Engineer: What surface does this nanobody cover on the hydrogenase maturation factor HypA?

Target: MHELAIATALAESLIEYMQKHNVKVSCAHVRVGLLSGIDPVALEFAWEPAVENFAGCGLENCKLKINQALLQHRCSECGKVFEFKNWQIECPECKKETLRRESGSEFVLESIEVEDV

Starting nanobody: QVQLVQSGGGLVQAGGSLRLSCAASVRDFSTLLMGWYRQAPGKQRELVADITRFGFTFYADSGKGRFTISRDNAKNTVYLQMNRLKPEDTAVYYCHAFAAGEDFPMAWGQGTQVTVSS

Backbone model:
């Protein structure tokens, strides 16, 4: 239910973009953070019904590609970025509690593939 | 009828930042696709960024990773945050609104000059 609402909003946004720019979108690439509250499997299943709500609008063959991103952390001592499945506080290099989480809640349309109409 | 009033802009050194604002005089701002275009001397007006009513964003390659579009529906305002500015970003920047399904679907702001010096 939550993922269907998100997929529907994405489909509506792609339709507006296609209408404004007179293009067809063949693929949408989204990045989903682990802490976003969005289940990528559920989002994938929600895509087809979401597109069906807009039959005839040009999305019938648009594919959704989902990249689930790990949690990025930056060490305040060495500046290096590390990715983990969980929130972490200890830098693997410095062995100090210097990590700060910098990602995890994102839901971003990273790119689209378009064709002229 | 949508009226768009822009603010921000000016002269900045390369590597600097600017934030452009565009306030809309409209009843249903939250239903509009908003965006920014720019036009450099001797060039065609080109897309910089769009933001949909749901907050999905689209960026032209020239500013991707450096520019961020955002909207505040409570203030009927769209913003363009421009970081790590380059001399080639020098242009007049235009706010626009797109209302899908309307007879007059686009509106434009008055334009604001952004000049990036070396």
């Amino acid at each position: 239910m939550h993922e269907l609402a998100i997929a529907t909003a994405l489909a509506e946004s792609l339709i507006e973009y296609m209408q404004k720019h007179n293009v067809k979108v063949s693929c949408a690439h989204v990045r989903v953070g682990l802490l976003s509250g969005i289940d990528p499997v559920a989002l994938e299943f929600a895509w087809e019904p979401a597109v069906e709500n807009f039959a005839g609008c040009g999305l019938e063959n648009c594919k959704l590609k989902i990249n689930q991103a790990l949690l990025q952390h930056r060490c305040s001592e060495c500046g290096k970025v590390f990715e983990f499945k969980n929130w972490q506080i200890e830098c693997p290099e410095c062995k100090k509690e210097t990590l700060r989480r910098e990602s995890g809640s994102e839901f971003v349309l990273e790119s689209i593939e378009v064709e002229d109409v | 009828q949508v009226q768009l009033v822009q603010s921000g802009g000016g002269l900045v050194q390369a590597g600097g930042s600017l934030r452009l604002s565009c306030a809309a005089s409209v009843r249903d701002f939250s239903t509009l696709l908003m965006g920014w275009y720019r036009q450099a001397p001797g060039k065609q007006r080109e897309l910089v960024a769009d933001i949909t009513r749901f907050g999905f964003t689209f960026y032209a390659d020239s500013g991707k990773g450096r520019f961020t579009i955002s909207r505040d529906n409570a203030k009927n305002t769209v913003y363009l945050q421009m970081n790590r500015l380059k001399p080639e970003d020098t242009a007049v920047y235009y706010c626009h609104a797109f209302a899908a399904g309307e007879d007059f679907p686009m509106a434009w702001g008055q334009g604001t000059q952004v000049t990036v010096s070396s």

Analyst: It covers one face of an N-terminal helix and a neighbouring strand. Every structure here is predicted, and every effect reflects a computed assessment of the interface, not a measurement. Numbering is sequential along each chain, without an antibody scheme.

The binder's Phe56 and Phe58 rest on a largely hydrophobic patch spanning helix and strand, while its Leu33, Asp50, His96 and Phe98 gather around target Lys20.

Engineer: Take the claim that R53K makes a better binder. Agree or disagree?

Analyst: Agree, it is predicted to bind better. In CDR2, Arg53 only grazes target Glu16. Lys53 lies against target Glu12 and forms salt bridges with both glutamates, so the shorter cation seems to fit this acidic pair better. This variant becomes the parent, the design that further edits build on.

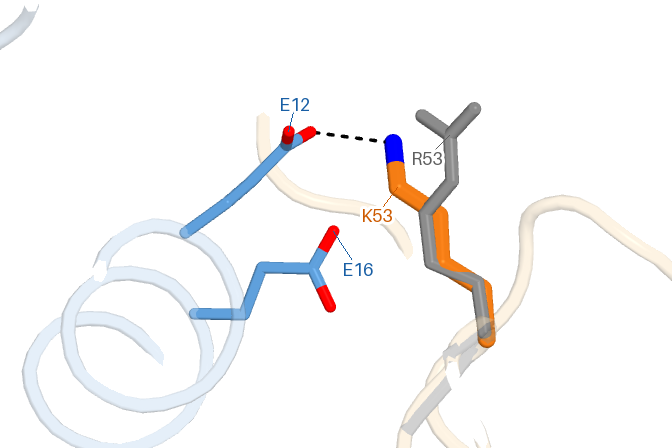
R53K near target Glu12 and Glu16, with the old side chain gray, the new one orange and target residues blue. These views use one predicted model apiece and draw its polar contacts as dashes; the text counts only contacts that most of the models share.

Engineer: Do G35D and F58L together reduce affinity?

Analyst: Yes, predicted affinity falls. In CDR2, Leu58 keeps the phenylalanine's contacts with target Tyr17, Leu109 and Ile112 but loses Leu14. In CDR1, Asp35 brushes target Lys20 and His21, where glycine makes no lasting contact, and binder Asp50 loses its salt bridge to Lys20. Either thinner packing or crowded negative charges could be responsible. The parent stays.

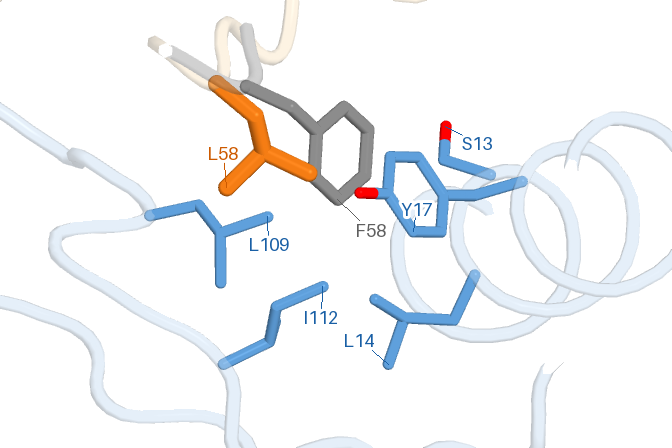
F58L beside target Leu14, Tyr17, Leu109 and Ile112.

Engineer: What is the expected outcome of K53L with F56Y?

Analyst: Probably much weaker binding, in a different pose. Leu53 cannot form the lysine's salt bridges and merely skims target Leu34. Phe56, also in CDR2, covers target Ala9, Leu10, Ser13 and Phe107, whereas Tyr56 hydrogen-bonds to target Asp39. The two effects can't be separated, and neither edit is kept.

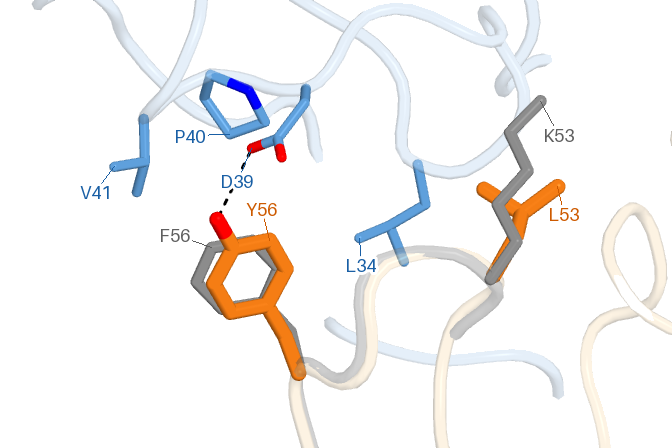
K53L and F56Y near target Leu34 and Asp39, with the parent overlaid on the new pose.

Engineer: Suppose I claim that F54K with F56Y beats the parent.

Analyst: I disagree; it is predicted to bind far worse. In CDR2, binder Phe54 touches target Ala9 and Glu12, while Lys54 touches Glu12 and pairs with Glu16. The pose changes, and Tyr56 leaves the hydrophobic patch for the target's Thr8, Asn53 and Phe54. A new salt bridge is no guarantee of a better interface.

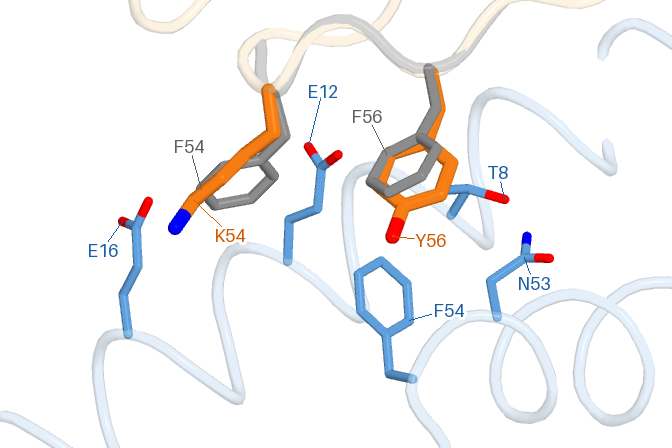
F54K and F56Y near target Thr8, Glu12, Glu16, Asn53 and Phe54, with the parent overlaid on the new pose.

Engineer: Does F56M alone lower affinity?

Analyst: Yes, predicted affinity drops sharply. No reliable pose emerges, so methionine's contacts are unknown. It is hydrophobic too, which suggests that hydrophobicity alone is not enough against target Leu10 and Phe107.

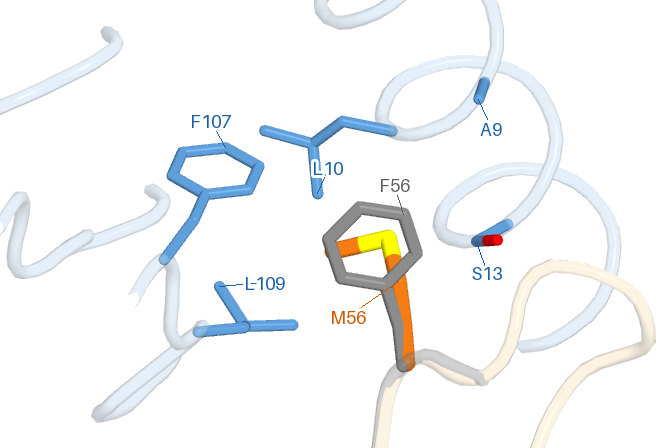
F56M overlaid on the parent's pose, near target Ala9, Leu10, Ser13 and Phe107.

Engineer: What should we expect from D50Y?

Analyst: Probably diminished binding. Asp50 in CDR2 forms a salt bridge with target Lys20 and a hydrogen bond with His21. Tyr50 instead meets target His2 and Ala5 in a different pose. A bulky neutral ring is presumably a poor substitute for a small acid beside lysine, and Asp50 stays.

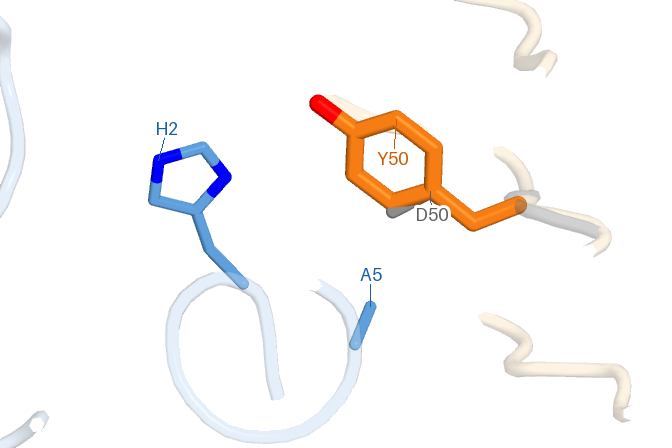
D50Y near target His2 and Ala5, with the parent overlaid on the new pose.

Engineer: This round's claim is that L33F with F98W improves on the parent. Agreed?

Analyst: Agreed, modelled binding is better. Phe33 in CDR1 keeps leucine's contacts with target Glu16 and Lys20 and adds Tyr17. Trp98 in CDR3 keeps target Gln19 and Lys20 and adds Glu16. Binder Tyr37 and Asp50 lose their packing against Lys20, but the larger rings plausibly cover the helix more fully. Neither is tested alone, and both enter the new parent.

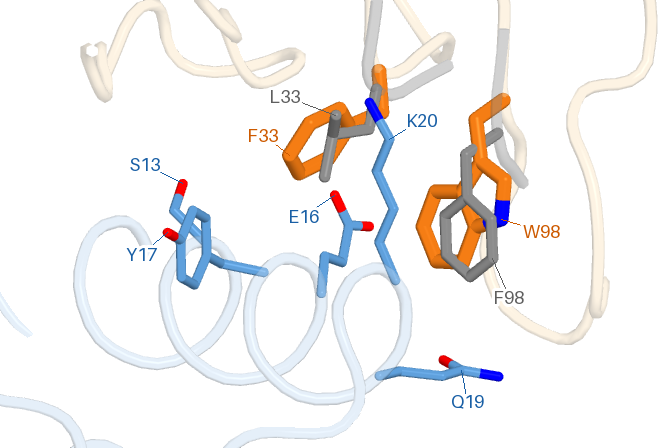
L33F and F98W beside target Glu16, Tyr17, Gln19 and Lys20.

Engineer: Do T52S, F54H and A100S together cost affinity?

Analyst: No, predicted affinity rises. Ser52 in CDR2 preserves threonine's hydrogen bond to target Ser13, and Ser100 in CDR3 touches target Glu16 as alanine does. His54 keeps a ring against target Ala9 and Glu12 and adds a hydrogen bond to Glu12, against which binder Lys53 regains packing. That bond may help, but the credit goes to the trio, and all are carried forward.

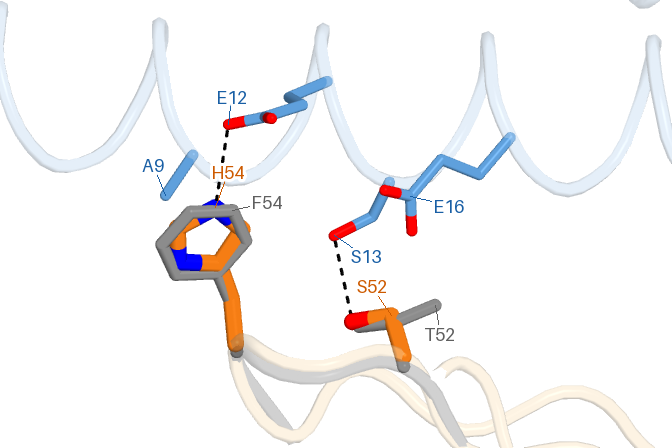
F54H and T52S beside target Ala9, Glu12, Ser13 and Glu16.

Engineer: What is the expected result of F33I, G35R and F56Q?

Analyst: Probably far weaker binding, with no dependable pose to inspect. The binder gives up its ring at 33 against target Tyr17, gains a large cation near target Lys20, and offers a polar amide to the hydrophobic patch. Any of these could hurt, and the parent stands.

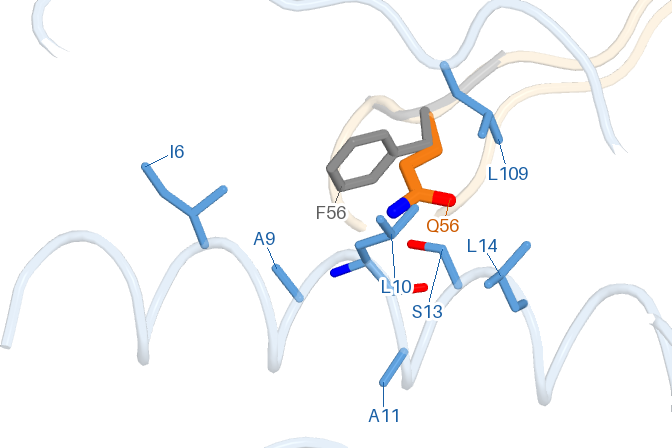
F56Q overlaid on the parent's pose, near target Ala9, Leu10, Ser13 and Leu109.

Engineer: Would you agree that D50E, F56V and F58V make a better binder?

Analyst: No, it is predicted to be far worse. Glu50 keeps the hydrogen bond to target His21 but loses the Lys20 salt bridge. Val56 retains only target Leu10 and Ser13, and Val58 only Tyr17 and Leu109. Binder Tyr37 gains a hydrogen bond to Lys20, while binder Leu47 and Ser100 lose contacts. With losses so widespread, no single edit can be blamed.

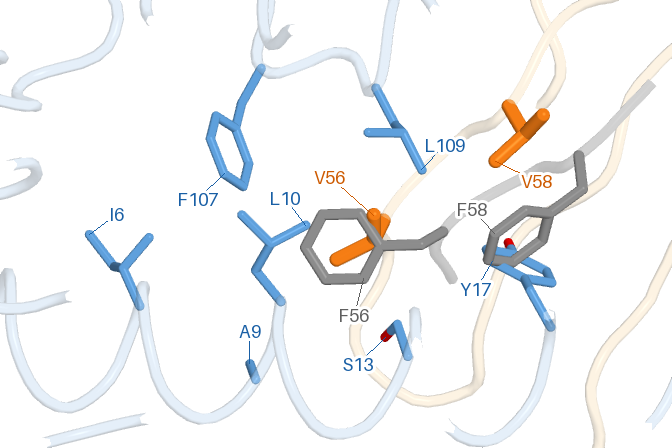
F56V and F58V beside target Leu10, Ser13, Tyr17 and Leu109.

Engineer: Does F56P with G101H reduce affinity?

Analyst: Yes, computed affinity falls steeply, and the binder can't be placed reliably. Proline removes the ring from the hydrophobic patch and may distort CDR2. Histidine adds bulk in CDR3, where Gly101 just reaches target Gln19. Which matters more is unresolved.

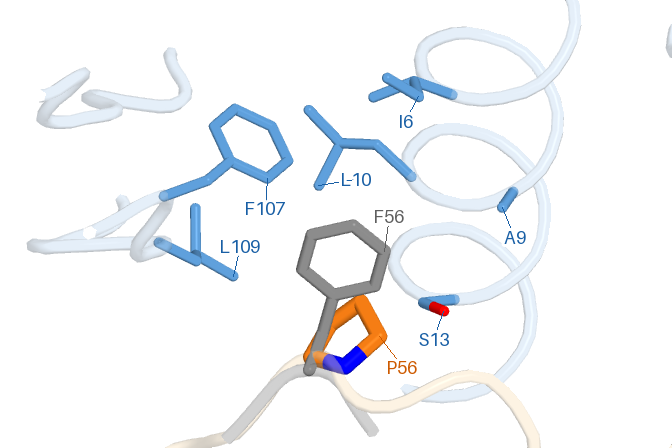
F56P overlaid on the parent's pose, near target Leu10, Phe107 and Leu109.

Engineer: What is expected from H54I?

Analyst: Probably weaker binding. Ile54 still touches target Ala9 but loses histidine's packing and hydrogen bond with Glu12, and binder Lys53 stops packing there too. This single edit suggests that the glutamate suits a neighbour able to donate a hydrogen bond. His54 stays.

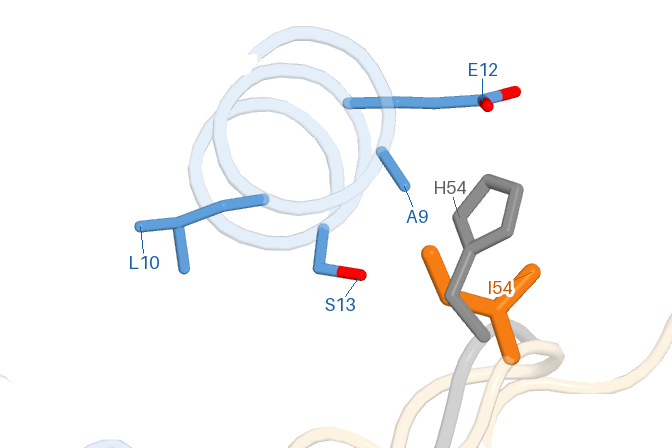
H54I beside target Ala9, Leu10, Glu12 and Ser13.

Engineer: S52T, F56M and S100F together outdo the parent. Agree or disagree?

Analyst: Disagree; predicted binding is far worse. Thr52 keeps the bond to target Ser13, Phe100 adds target Ile15 and Gln19, and binder Tyr37 hydrogen-bonds to Lys20. Met56, however, loses target Ala9 and Leu109. Its earlier result alone makes methionine the likeliest cause, though this round doesn't isolate it.

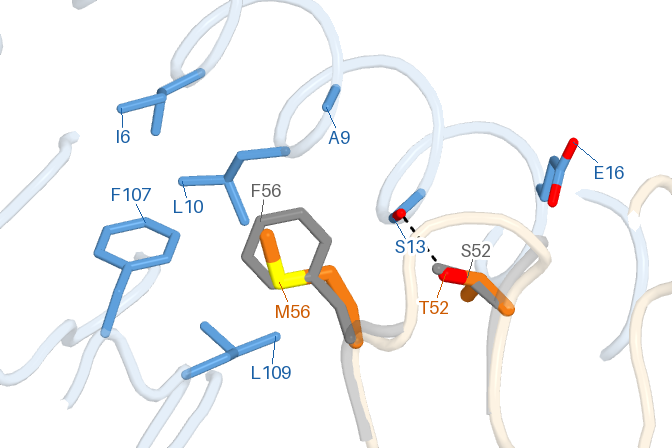
F56M and S52T beside target Ala9, Leu10, Ser13, Phe107 and Leu109.

Engineer: Does the reversion S100A reduce affinity?

Analyst: No, predicted affinity seems steady. Both small side chains rest against target Glu16, so the hydroxyl appears to add little. The parent keeps Ser100.

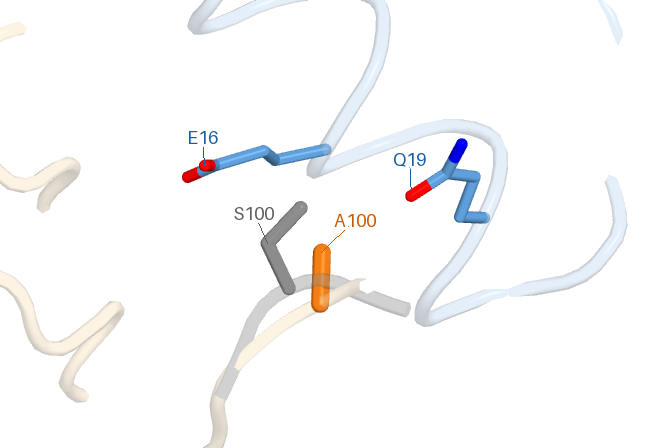
S100A beside target Glu16 and Gln19.

Engineer: What is the outlook for H54D?

Analyst: Greatly diminished binding is expected, without a trustworthy pose. Histidine hydrogen-bonds to target Glu12, whereas aspartate would put a negative charge beside it. Repulsion is a reasonable inference, and would explain why this fares worse than neutral isoleucine.

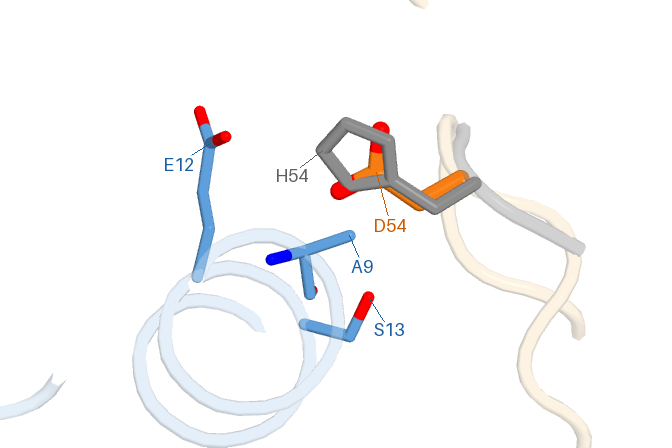
H54D overlaid on the parent's pose, near target Ala9, Glu12 and Ser13.

Engineer: And the claim that F56V alone is an improvement?

Analyst: I disagree; it is predicted to bind about equally, so Phe56 stays. Val56 holds target Leu10, Ser13 and Leu109 while losing Ala9 and Phe107, and binder Ser100 slips off Glu16. An aromatic ring therefore seems optional. Perhaps compact valine settles where flexible methionine doesn't, though the contacts don't explain that difference. The earlier loss with D50E and F58V probably comes from those edits or the combination.

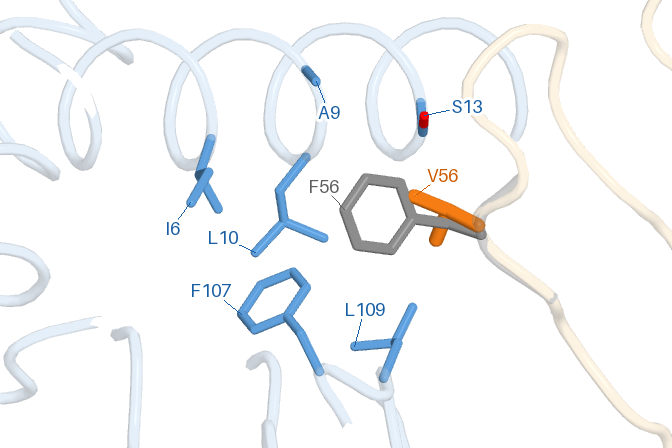
F56V beside target Ala9, Leu10, Ser13, Phe107 and Leu109.

Engineer: Do F56D and H96Q weaken binding?

Analyst: Yes, the predicted loss is large, and no clear pose emerges. Asp56 would bring a charge into the hydrophobic patch, while Gln96 replaces a CDR3 histidine that hydrogen-bonds to target Lys20. Both could contribute, and neither is kept.

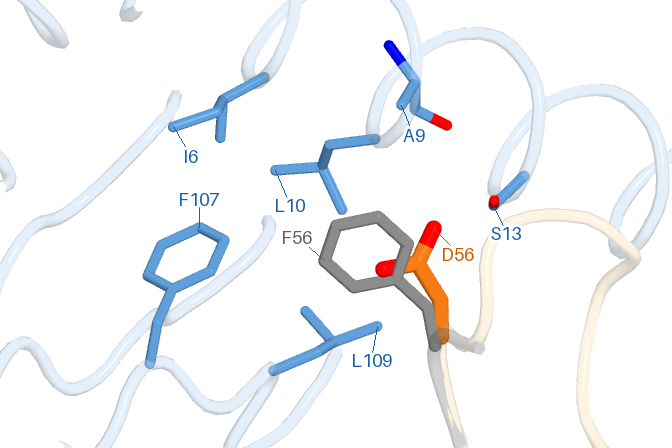
F56D overlaid on the parent's pose, near target Leu10, Phe107 and Leu109.

Engineer: What is the expected outcome of D50A with F56Y?

Analyst: Probably much poorer binding, with the pose left uncertain. Ala50 cannot reproduce aspartate's bonds to target Lys20 and His21, and Tyr56 brings a hydroxyl to a mostly nonpolar surface. Every Tyr56 variant fares badly, but each carries a second edit.

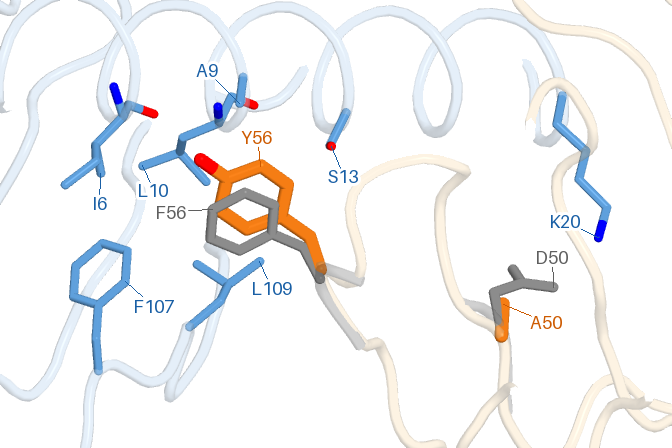
F56Y and D50A overlaid on the parent's pose, near target Leu10, Lys20 and Phe107.

Engineer: Which design comes out best overall?

Analyst: The one carrying L33F, T52S, R53K, F54H, F98W and A100S. It is predicted to bind far better than the start, and its interface is modelled with confidence.

Final nanobody: QVQLVQSGGGLVQAGGSLRLSCAASVRDFSTLFMGWYRQAPGKQRELVADISKHGFTFYADSGKGRFTISRDNAKNTVYLQMNRLKPEDTAVYYCHAWASGEDFPMAWGQGTQVTVSS

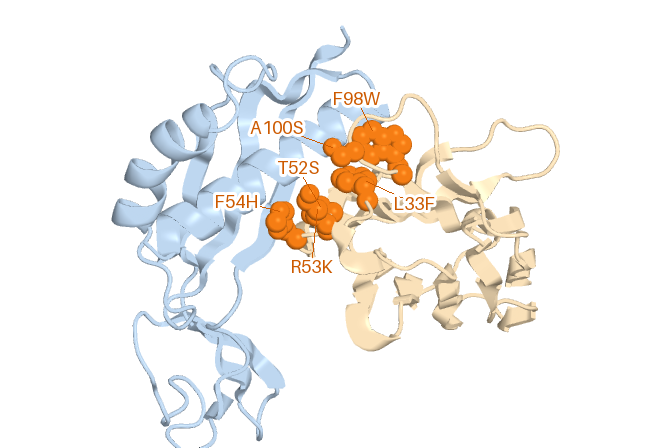
The whole final complex, with the target pale blue, the binder pale orange and side chains that differ from the start as orange spheres.

Engineer: So what does this target want from a binder?

Analyst: The predictions favor matching three neighbouring surfaces. Target Glu12 and Glu16 suit a cation and a hydrogen-bond donor, binder Lys53 and His54, with a small hydroxyl residue at 52 for target Ser13. The hydrophobic patch suits binder Phe58 and either phenylalanine or valine at 56. Around target Lys20 and His21, the favored arrangement is binder Asp50 and His96 for polar bonds, flanked by the aromatic pair Phe33 and Trp98. Binder position 100 accepts serine or alanine.

The predictions argue against aspartate or isoleucine at 54, tyrosine at 50 and methionine at 56. Less certainly, because these appear only in combinations, they discourage polar residues or proline at 56, smaller side chains at 58 and charges at 35.